Scientist: The site on this acylphosphatase from Trypanosomatidae mixes greasy side chains with charged ones, across strands and loops. A nanobody has to cover the grease without stranding the charges.

The target sequence is: MSVVSPENTTLKLRHIFVTGKVQGVFFRKYTQKTAREYGVTGWVRNTTDGRVEMVAEGTIEQIGFLERWCHSGSPRSSVTAVVADDIPQEEDRHVRRFTSFEIVS

The starting nanobody, numbered sequentially along its chain, is: QVQLVESGGGLVQAGGSLTLSCVASGRTFRILRVGWFRQAPGKEREFVAAIMWYGTLTNYADSVKGRFTISRDDAKNTVYLQMNSLKPEETAVYYCAAARRYSSGYRPEDYDYWGQGTQVTVSS

In silico complex, binder last:
């Protein structure tokens, strides 16, 4: 059993760029699968400059799992950098702004 | 708690260009998406374009793809709609709207905050 304090249920938004061999290697598909497994909502897309961009919504723990996965990436990927920044949010937010995790264009 | 003010409307010849601006103020961190809608006389409001407040995702109505560009200046809390190759049927009041939640983005009812609108008139 785990103990969850009120602070651990607060929802955060993270803006993440992944750099490397990350396009054409099913990175977005694996990101979606991984995000859904960890309860992360938001979206992921390929950028025109060859990176993968995502916005991730979840608790610190949920987003943390996804961010750690991003350093490994999909089986055929080669990740050289993961840059993540907080998106400002109201304190104590507990209602999701994204209902799913989707691949978008 | 969020205010949106549009500007940049006016009279332009068919084939011309116009840039609309939407300045957000107040509790702008509550914004997740900004959209542009337009309403011609006797018609329903229709979706034109949307941009996420965070990140680079944009969406366009099929009728404006390749001619209109939505963009954002984060330092000014401003969203722009660059309209090129304007057609007379694009004469309408253009509205800026902001949503706190993610959705398909096409429906006006998904947006929480609305500006007063700016008139665009495209003459032949």
């Amino acid at each position: 059993m785990s103990v969850v304090s009120p602070e651990n249920t607060t929802l955060k938004l993270r803006h993440i760029f992944v750099t490397g061999k990350v396009q054409g290697v099913f990175f977005r598909k694996y990101t979606q699968k991984t995000a859904r497994e960890y309860g992360v909502t938001g979206w992921v897309r390929n950028t025109t400059d060859g990176r993968v961009e995502m916005v991730a919504e979840g608790t610190i723990e949920q987003i943390g799992f996804l961010e750690r996965w991003c350093h490994s990436g999909s089986p055929r990927s080669s990740v050289t950098a993961v840059v993540a920044d907080d998106i400002p949010q109201e304190e104590d937010r507990h209602v999701r702004r994204f209902t799913s995790f989707e691949i978008v264009s | 708690q969020v205010q949106l003010v549009e500007s940049g409307g006016g009279l332009v010849q068919a084939g011309g260009s116009l840039t609309l601006s939407c300045v957000a103020s107040g509790r702008t961190f509550r914004i997740l998406r900004v959209g542009w809608f337009r309403q011609a006389p006797g018609k329903e409001r229709e979706f034109v374009a949307a941009i996420m407040w965070y990140g680079t995702l944009t969406n366009y109505a099929d009728s404006v793809k390749g001619r209109f560009t939505i963009s954002r200046d984060d330092a000014k809390n401003t969203v722009y709609l660059q309209m090129n190759s304007l057609k007379p049927e694009e004469t309408a009041v253009y509205y800026c709207a902001a949503a706190r939640r993610y959705s398909s983005g096409y429906r006006p009812e998904d947006y929480d905050y609305w500006g007063q609108g700016t008139q665009v008139t495209v003459s032949s």

Colleague: Every structure and outcome here is a computer prediction, not a laboratory measurement. The starting nanobody has no reliable pose, and it is our first incumbent, the best design so far.

Scientist: Verdict on p.Phe29Ser with p.Met52Phe?

Colleague: Beneficial, by a large predicted margin. A defined pose appears, with binder Ser29 in CDR1 hydrogen bonding to target Glu90, and Phe52 in CDR2 resting on target Trp43, Val55 and Phe98. A hydroxyl suits an acid and a ring suits a hydrophobic patch, though neither mutation earns the credit alone. This candidate becomes the incumbent.

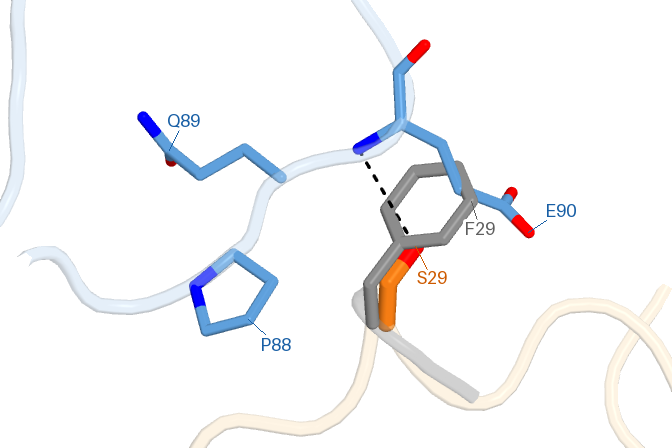
p.Phe29Ser near target Pro88, Gln89 and Glu90, with the old side chain gray, the new one orange and target residues blue. The close-ups each come from a single predicted structure, whose polar contacts are dashed; the description keeps to bonds found in a majority of the models.

Scientist: Do p.Arg30Lys, p.Tyr54Phe and p.Leu57Val weaken the interaction?

Colleague: Yes, the predicted interaction weakens greatly, leaving no dependable pose. In the incumbent, Arg30 forms a salt bridge with target Glu91, while in CDR2, Tyr54 lies against target Ile87 and Pro88, and Leu57 against target Trp43, Arg45 and Val104. The mutations look conservative, but together they reshape a charge, remove a hydroxyl and shorten a hydrophobic chain.

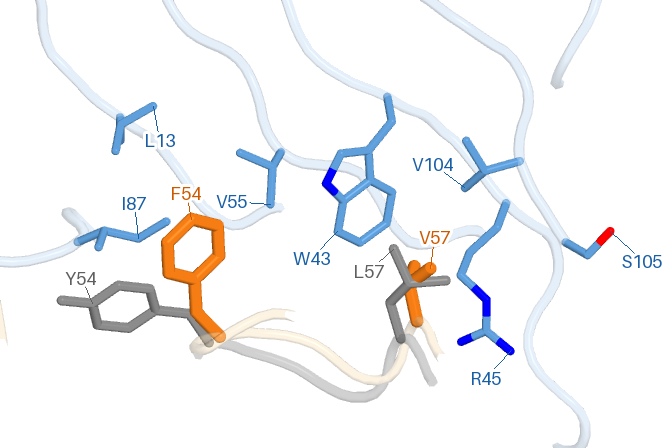
p.Leu57Val and p.Tyr54Phe with target Trp43, Arg45, Ile87 and Val104.

Scientist: If the incumbent acquires p.Arg33Glu, p.Phe52Glu and p.Arg100Val, which way would binding move?

Colleague: Far downward, most likely, with no credible pose. Binder Arg33 has no steady contact to lose, and Arg100 in CDR3 makes a backbone hydrogen bond to target Arg97. I suspect the acid replacing Phe52, since burying charge on a hydrophobic patch is costly.

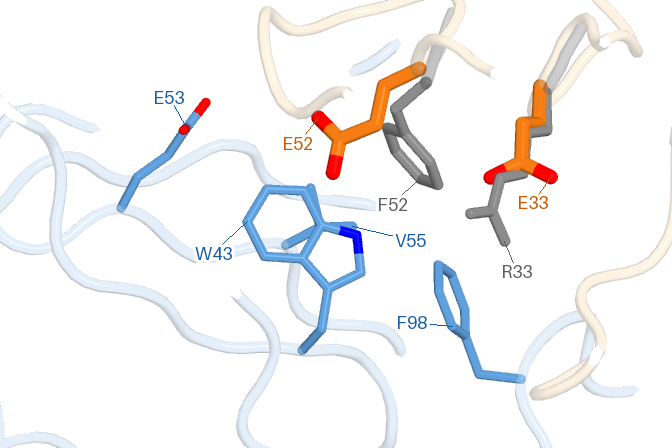
p.Phe52Glu and p.Arg33Glu, laid onto the incumbent's pose, with target Trp43, Glu53, Val55 and Phe98.

Scientist: Does a candidate with p.Phe52Met, p.Tyr54Phe and p.Arg101Glu bind more tightly than the incumbent?

Colleague: No, predicted binding is much weaker, and the pose is unresolved. Binder Arg101 in CDR3 normally leans on target Arg97 and hydrogen bonds to the backbone carbonyl of target Arg96, which glutamate cannot readily do. The binder also loses its ring at 52 and its hydroxyl at 54.

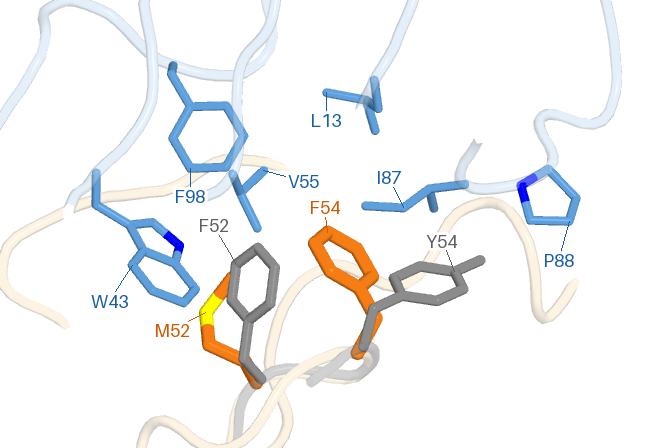
p.Phe52Met and p.Tyr54Phe with target Trp43, Val55, Ile87, Pro88 and Phe98.

Scientist: Should I expect p.Arg27Gln with p.Leu57Trp to boost binding?

Colleague: No, expect a large decline. Binder Arg27 in CDR1 forms salt bridges with target Glu90 and Glu91, whereas neutral glutamine finds no steady partner. Trp57 keeps leucine's three neighbours, but binder Phe52 loses target Val55, and binder Tyr102 loses target Trp43. The bigger ring may be pushing the surfaces apart.

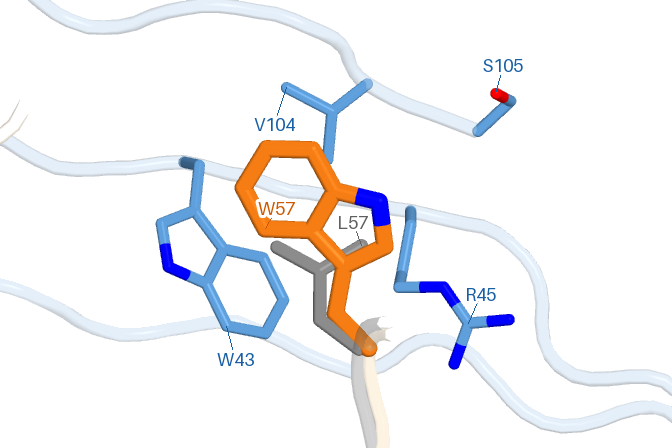
p.Leu57Trp with target Trp43, Arg45, Val104 and Ser105.

Scientist: What are p.Ile31Trp, p.Leu32Met and p.Leu57Asn likely to do to binding?

Colleague: Likely diminish it sharply, and no clear pose emerges. In CDR1, Ile31 only grazes target Arg97, while Leu32 nestles against target Arg97 and Phe98. The mutations add bulk and flexibility there, and polar Asn57 probably suits target Trp43 and Val104 poorly.

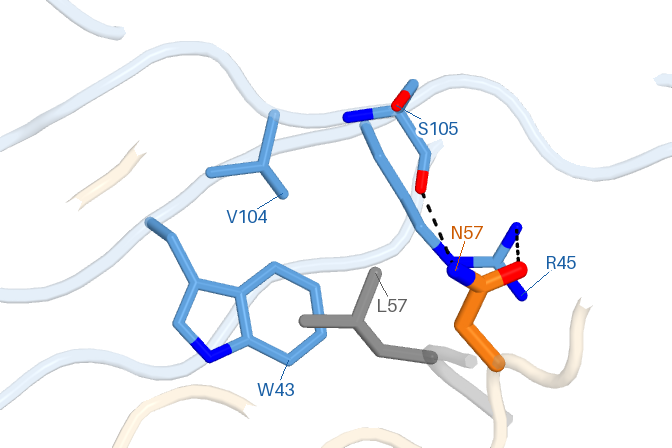
p.Leu57Asn with target Trp43, Arg45, Val104 and Ser105.

Scientist: Verdict on p.Tyr54Glu with p.Tyr102Asp?

Colleague: Strongly detrimental in the prediction, with no settled pose. Binder Tyr102 in CDR3 covers target Trp43 and Phe98 and shares a backbone-to-backbone hydrogen bond with target Arg97. Both mutations put an acid where a ring meets nonpolar surface, a plausible cause.

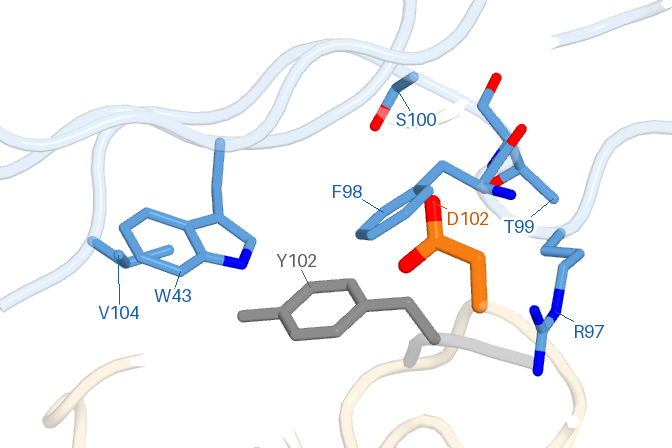
p.Tyr102Asp, laid onto the incumbent's pose, with target Trp43, Arg97 and Phe98.

Scientist: Do p.Ser29Glu, p.Gly55Arg and p.Tyr102Ile weaken the interaction?

Colleague: Yes, severely, as modelled, and the pose becomes uncertain. Binder Glu29 could repel target Glu90, which serine hydrogen bonds to. Binder Gly55 in CDR2 just brushes target His15 and Glu53, where arginine may not fit, and Ile102 lacks tyrosine's flat face.

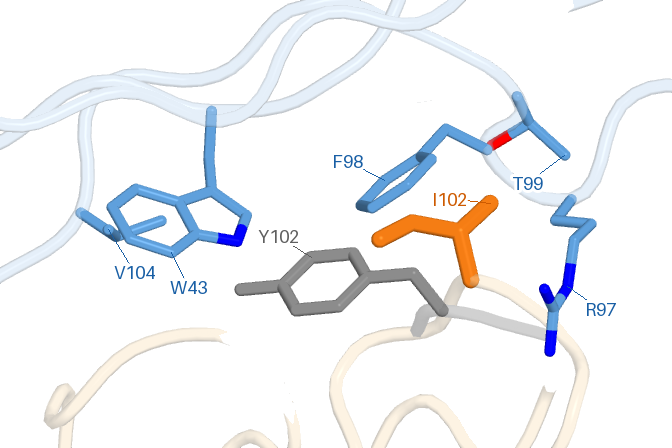
p.Tyr102Ile, laid onto the incumbent's pose, with target Trp43, Arg97 and Phe98.

Scientist: Suppose the incumbent gains p.Arg100Ile and p.Tyr102Trp. Where would binding go?

Colleague: Steeply downward, most likely, with no trustworthy pose. Both binder positions hydrogen bond through the backbone with target Arg97. The new residues could too in principle, but a branched chain and a larger ring might shift CDR3.

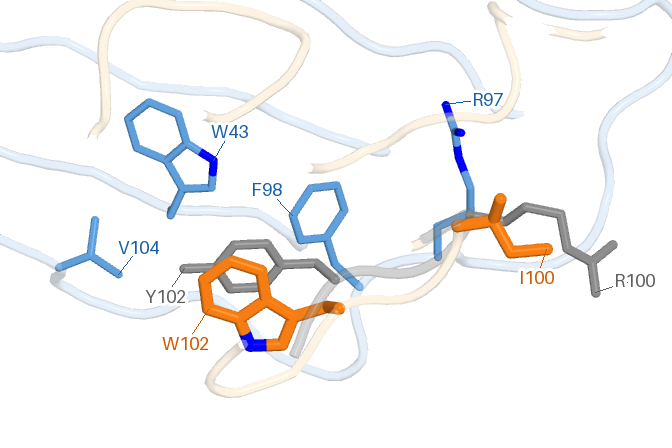
p.Tyr102Trp and p.Arg100Ile with target Trp43, Arg97, Phe98 and Val104.

Scientist: Does the p.Arg30Tyr and p.Ile31Asp candidate hold the target more tightly?

Colleague: No, computed binding is far weaker, and its placement is unclear. Tyrosine cannot keep binder Arg30's salt bridge to target Glu91, and its bulk might disturb the backbone hydrogen bond to target Arg97. Ile31 contributes little contact, so aspartate's effect is hard to read.

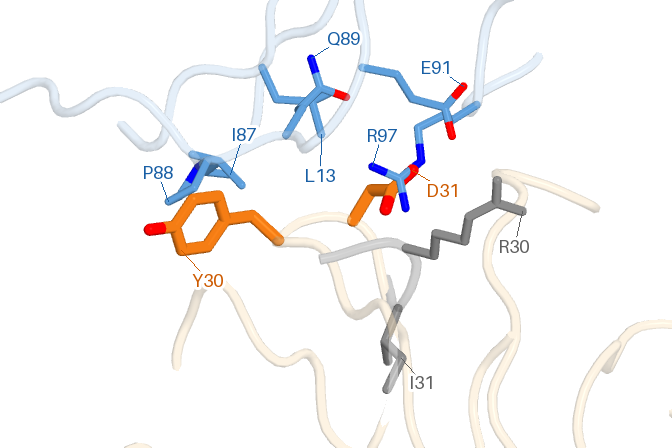
p.Arg30Tyr and p.Ile31Asp, laid onto the incumbent's pose, with target Pro88, Glu91 and Arg97.

Scientist: Should I expect a boost from p.Leu57Gly with p.Arg107Leu?

Colleague: No, expect a steep decline and no firm pose. Glycine removes the side chain covering target Trp43, Arg45 and Val104. That seems the likelier cause, since binder Arg107 in CDR3 has no lasting target contact, though it could support its loop.

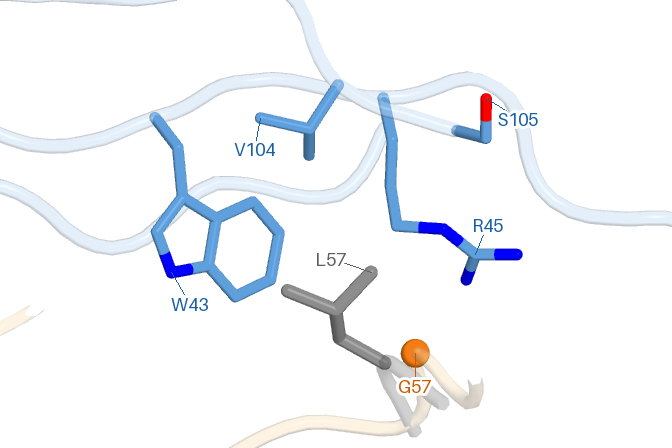
p.Leu57Gly with target Trp43, Arg45, Val104 and Ser105.

Scientist: What are p.Arg27Asp, p.Ser29Gly and p.Tyr102Trp likely to do?

Colleague: Likely diminish binding greatly, without a convincing pose. Binder Asp27 brings negative charge toward target Glu90 and Glu91, Gly29 gives up the hydroxyl that bonds to Glu90, and Trp102 may crowd target Trp43 and Phe98.

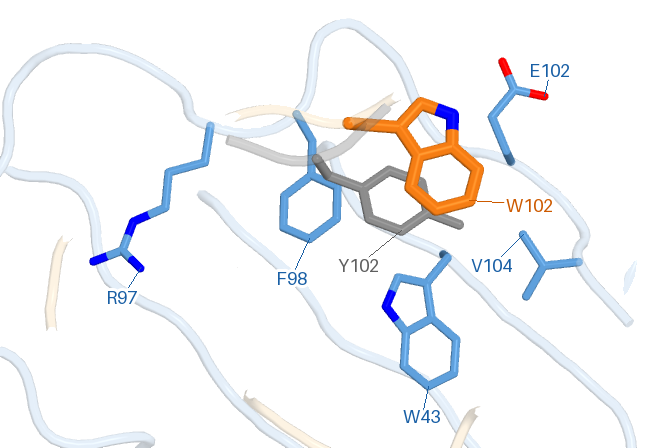
p.Tyr102Trp with target Trp43, Arg97, Phe98 and Val104.

Scientist: Verdict on p.Phe52Tyr with p.Tyr54Leu?

Colleague: Predicted to be very detrimental, leaving the pose in doubt. Binder Tyr52 may bury an unpartnered hydroxyl among target Trp43, Val55 and Phe98, while Leu54 offers target Ile87 and Pro88 no ring.

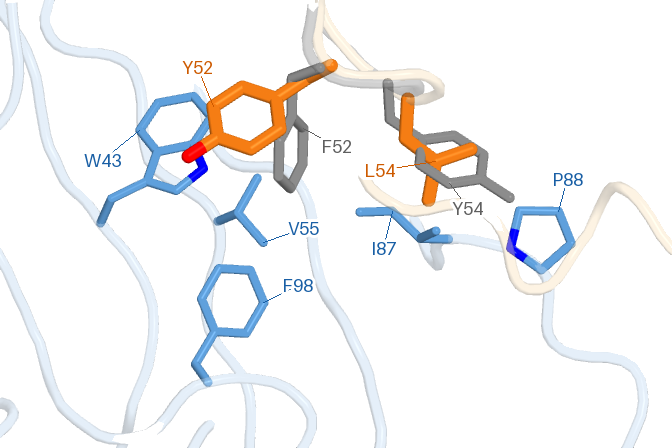
p.Tyr54Leu and p.Phe52Tyr, laid onto the incumbent's pose, with target Trp43, Val55, Ile87, Pro88 and Phe98.

Scientist: Do p.Phe52Asp and p.Gly55Tyr weaken the interaction?

Colleague: Yes, the prediction shows a large loss and no reliable pose. Binder Asp52 is short and charged where phenylalanine covers hydrophobic surface, and Tyr55 may need more room than glycine leaves beside target His15 and Glu53.

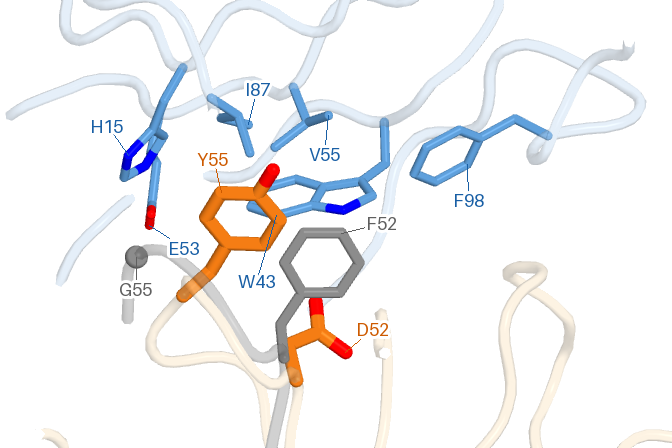
p.Gly55Tyr and p.Phe52Asp with target His15, Trp43, Glu53, Val55 and Phe98.

Scientist: With p.Arg30Gln and p.Phe52Lys in the incumbent, which way would binding move?

Colleague: Well downward, most likely, and the pose is undefined. Binder Gln30 has no charge to offer target Glu91, while Lys52 brings one to the patch around target Trp43. Candidates with either charge at 52 fare badly, though always alongside other mutations.

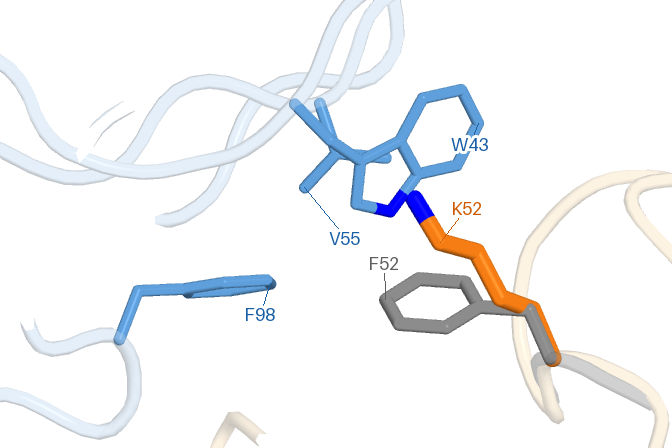
p.Phe52Lys, laid onto the incumbent's pose, with target Trp43, Val55 and Phe98.

Scientist: Is binding tighter with p.Tyr54Phe, p.Gly55Gln and p.Arg100Pro?

Colleague: No, it is predicted to be much weaker, with no secure pose. Binder Pro100 restricts the backbone where it bonds to target Arg97, and Gln55 adds bulk near target Glu53. Phe54 keeps its ring, so the contacts don't explain any cost from that mutation.

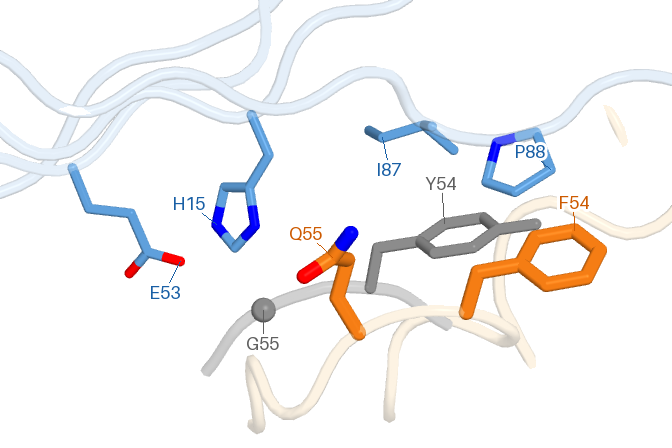
p.Tyr54Phe and p.Gly55Gln with target His15, Glu53, Ile87 and Pro88.

Scientist: Should I expect p.Arg27Tyr, p.Leu57Asn and p.Tyr102Phe to boost binding?

Colleague: No, expect a major decline and no dependable pose. Binder Tyr27 cannot form salt bridges with target Glu90 and Glu91, and Asn57 again makes a hydrophobic contact polar. Those could mask the milder mutation at 102.

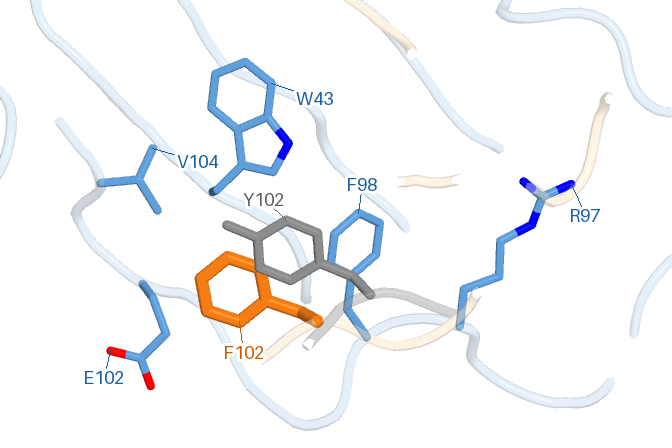
p.Tyr102Phe with target Trp43, Arg97, Phe98 and Val104.

Scientist: What are p.Ser29Pro, p.Arg30Ser and p.Arg101Met likely to do to binding?

Colleague: Likely enhance it, by a clear margin. Binder Pro29 trades serine's hydrogen bond to target Glu90 for packing against target Pro88. Ser30 drops the salt bridge to target Glu91 but keeps the backbone bond to target Arg97. Met101 loses the hydrogen bond to target Arg96 yet still rests on Arg97.

So those polar contacts are dispensable in this combination. Proline may stiffen CDR1, and removing two arginines may ease repulsion near target Arg96 and Arg97, but the mutations aren't separated. This candidate becomes the incumbent.

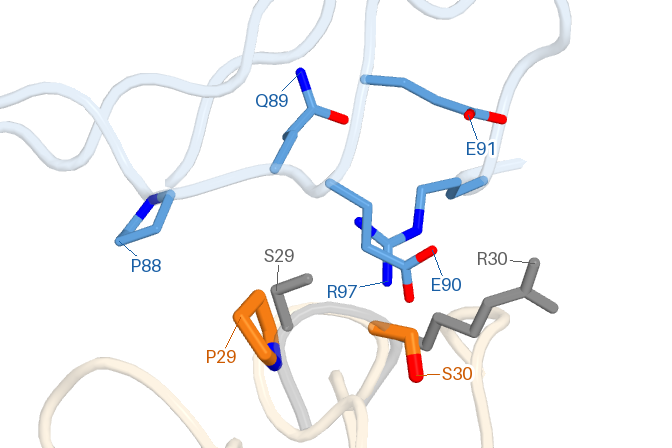
p.Ser29Pro and p.Arg30Ser with target Pro88, Glu90, Glu91 and Arg97.

Scientist: Which design is best overall?

Colleague: That one, carrying p.Phe29Pro, p.Arg30Ser, p.Met52Phe and p.Arg101Met relative to the start. It is predicted to be far better than the starting nanobody, with moderate confidence in its interface.

Its sequence is: QVQLVESGGGLVQAGGSLTLSCVASGRTPSILRVGWFRQAPGKEREFVAAIFWYGTLTNYADSVKGRFTISRDDAKNTVYLQMNSLKPEETAVYYCAAARMYSSGYRPEDYDYWGQGTQVTVSS

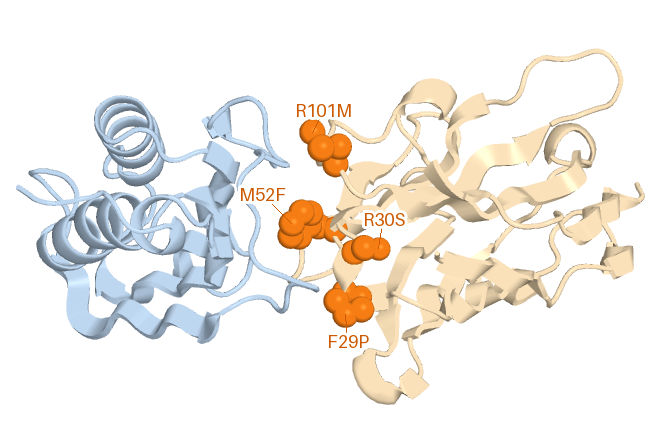
The whole final complex, with the target pale blue, the binder pale orange and side chains that differ from the start as orange spheres.

Scientist: What does this target want from a binder?

Colleague: The predictions favor hydrophobic cover around target Trp43 and Phe98, supplied by the binder's aromatic Phe52 and Tyr102 and its medium-sized Leu32 and Leu57. Binder Tyr54 and Pro29 extend that packing to the loop carrying target Pro88.

They favor backbone hydrogen bonds to target Arg97 from binder Ser30, Arg100 and Tyr102, with uncharged Met101 alongside. Polar partners complete the site: positive binder Arg27 for target Glu90, and binder Thr56, never mutated here, hydrogen bonding to target Arg45 and Glu53.

Because every candidate combines mutations, the cautions are inferences. The predictions argue against charge at binder positions 52, 54 and 102, against shrinking, enlarging or polarizing Leu57, against bulk at Gly55, and against losing the positive charge at 27.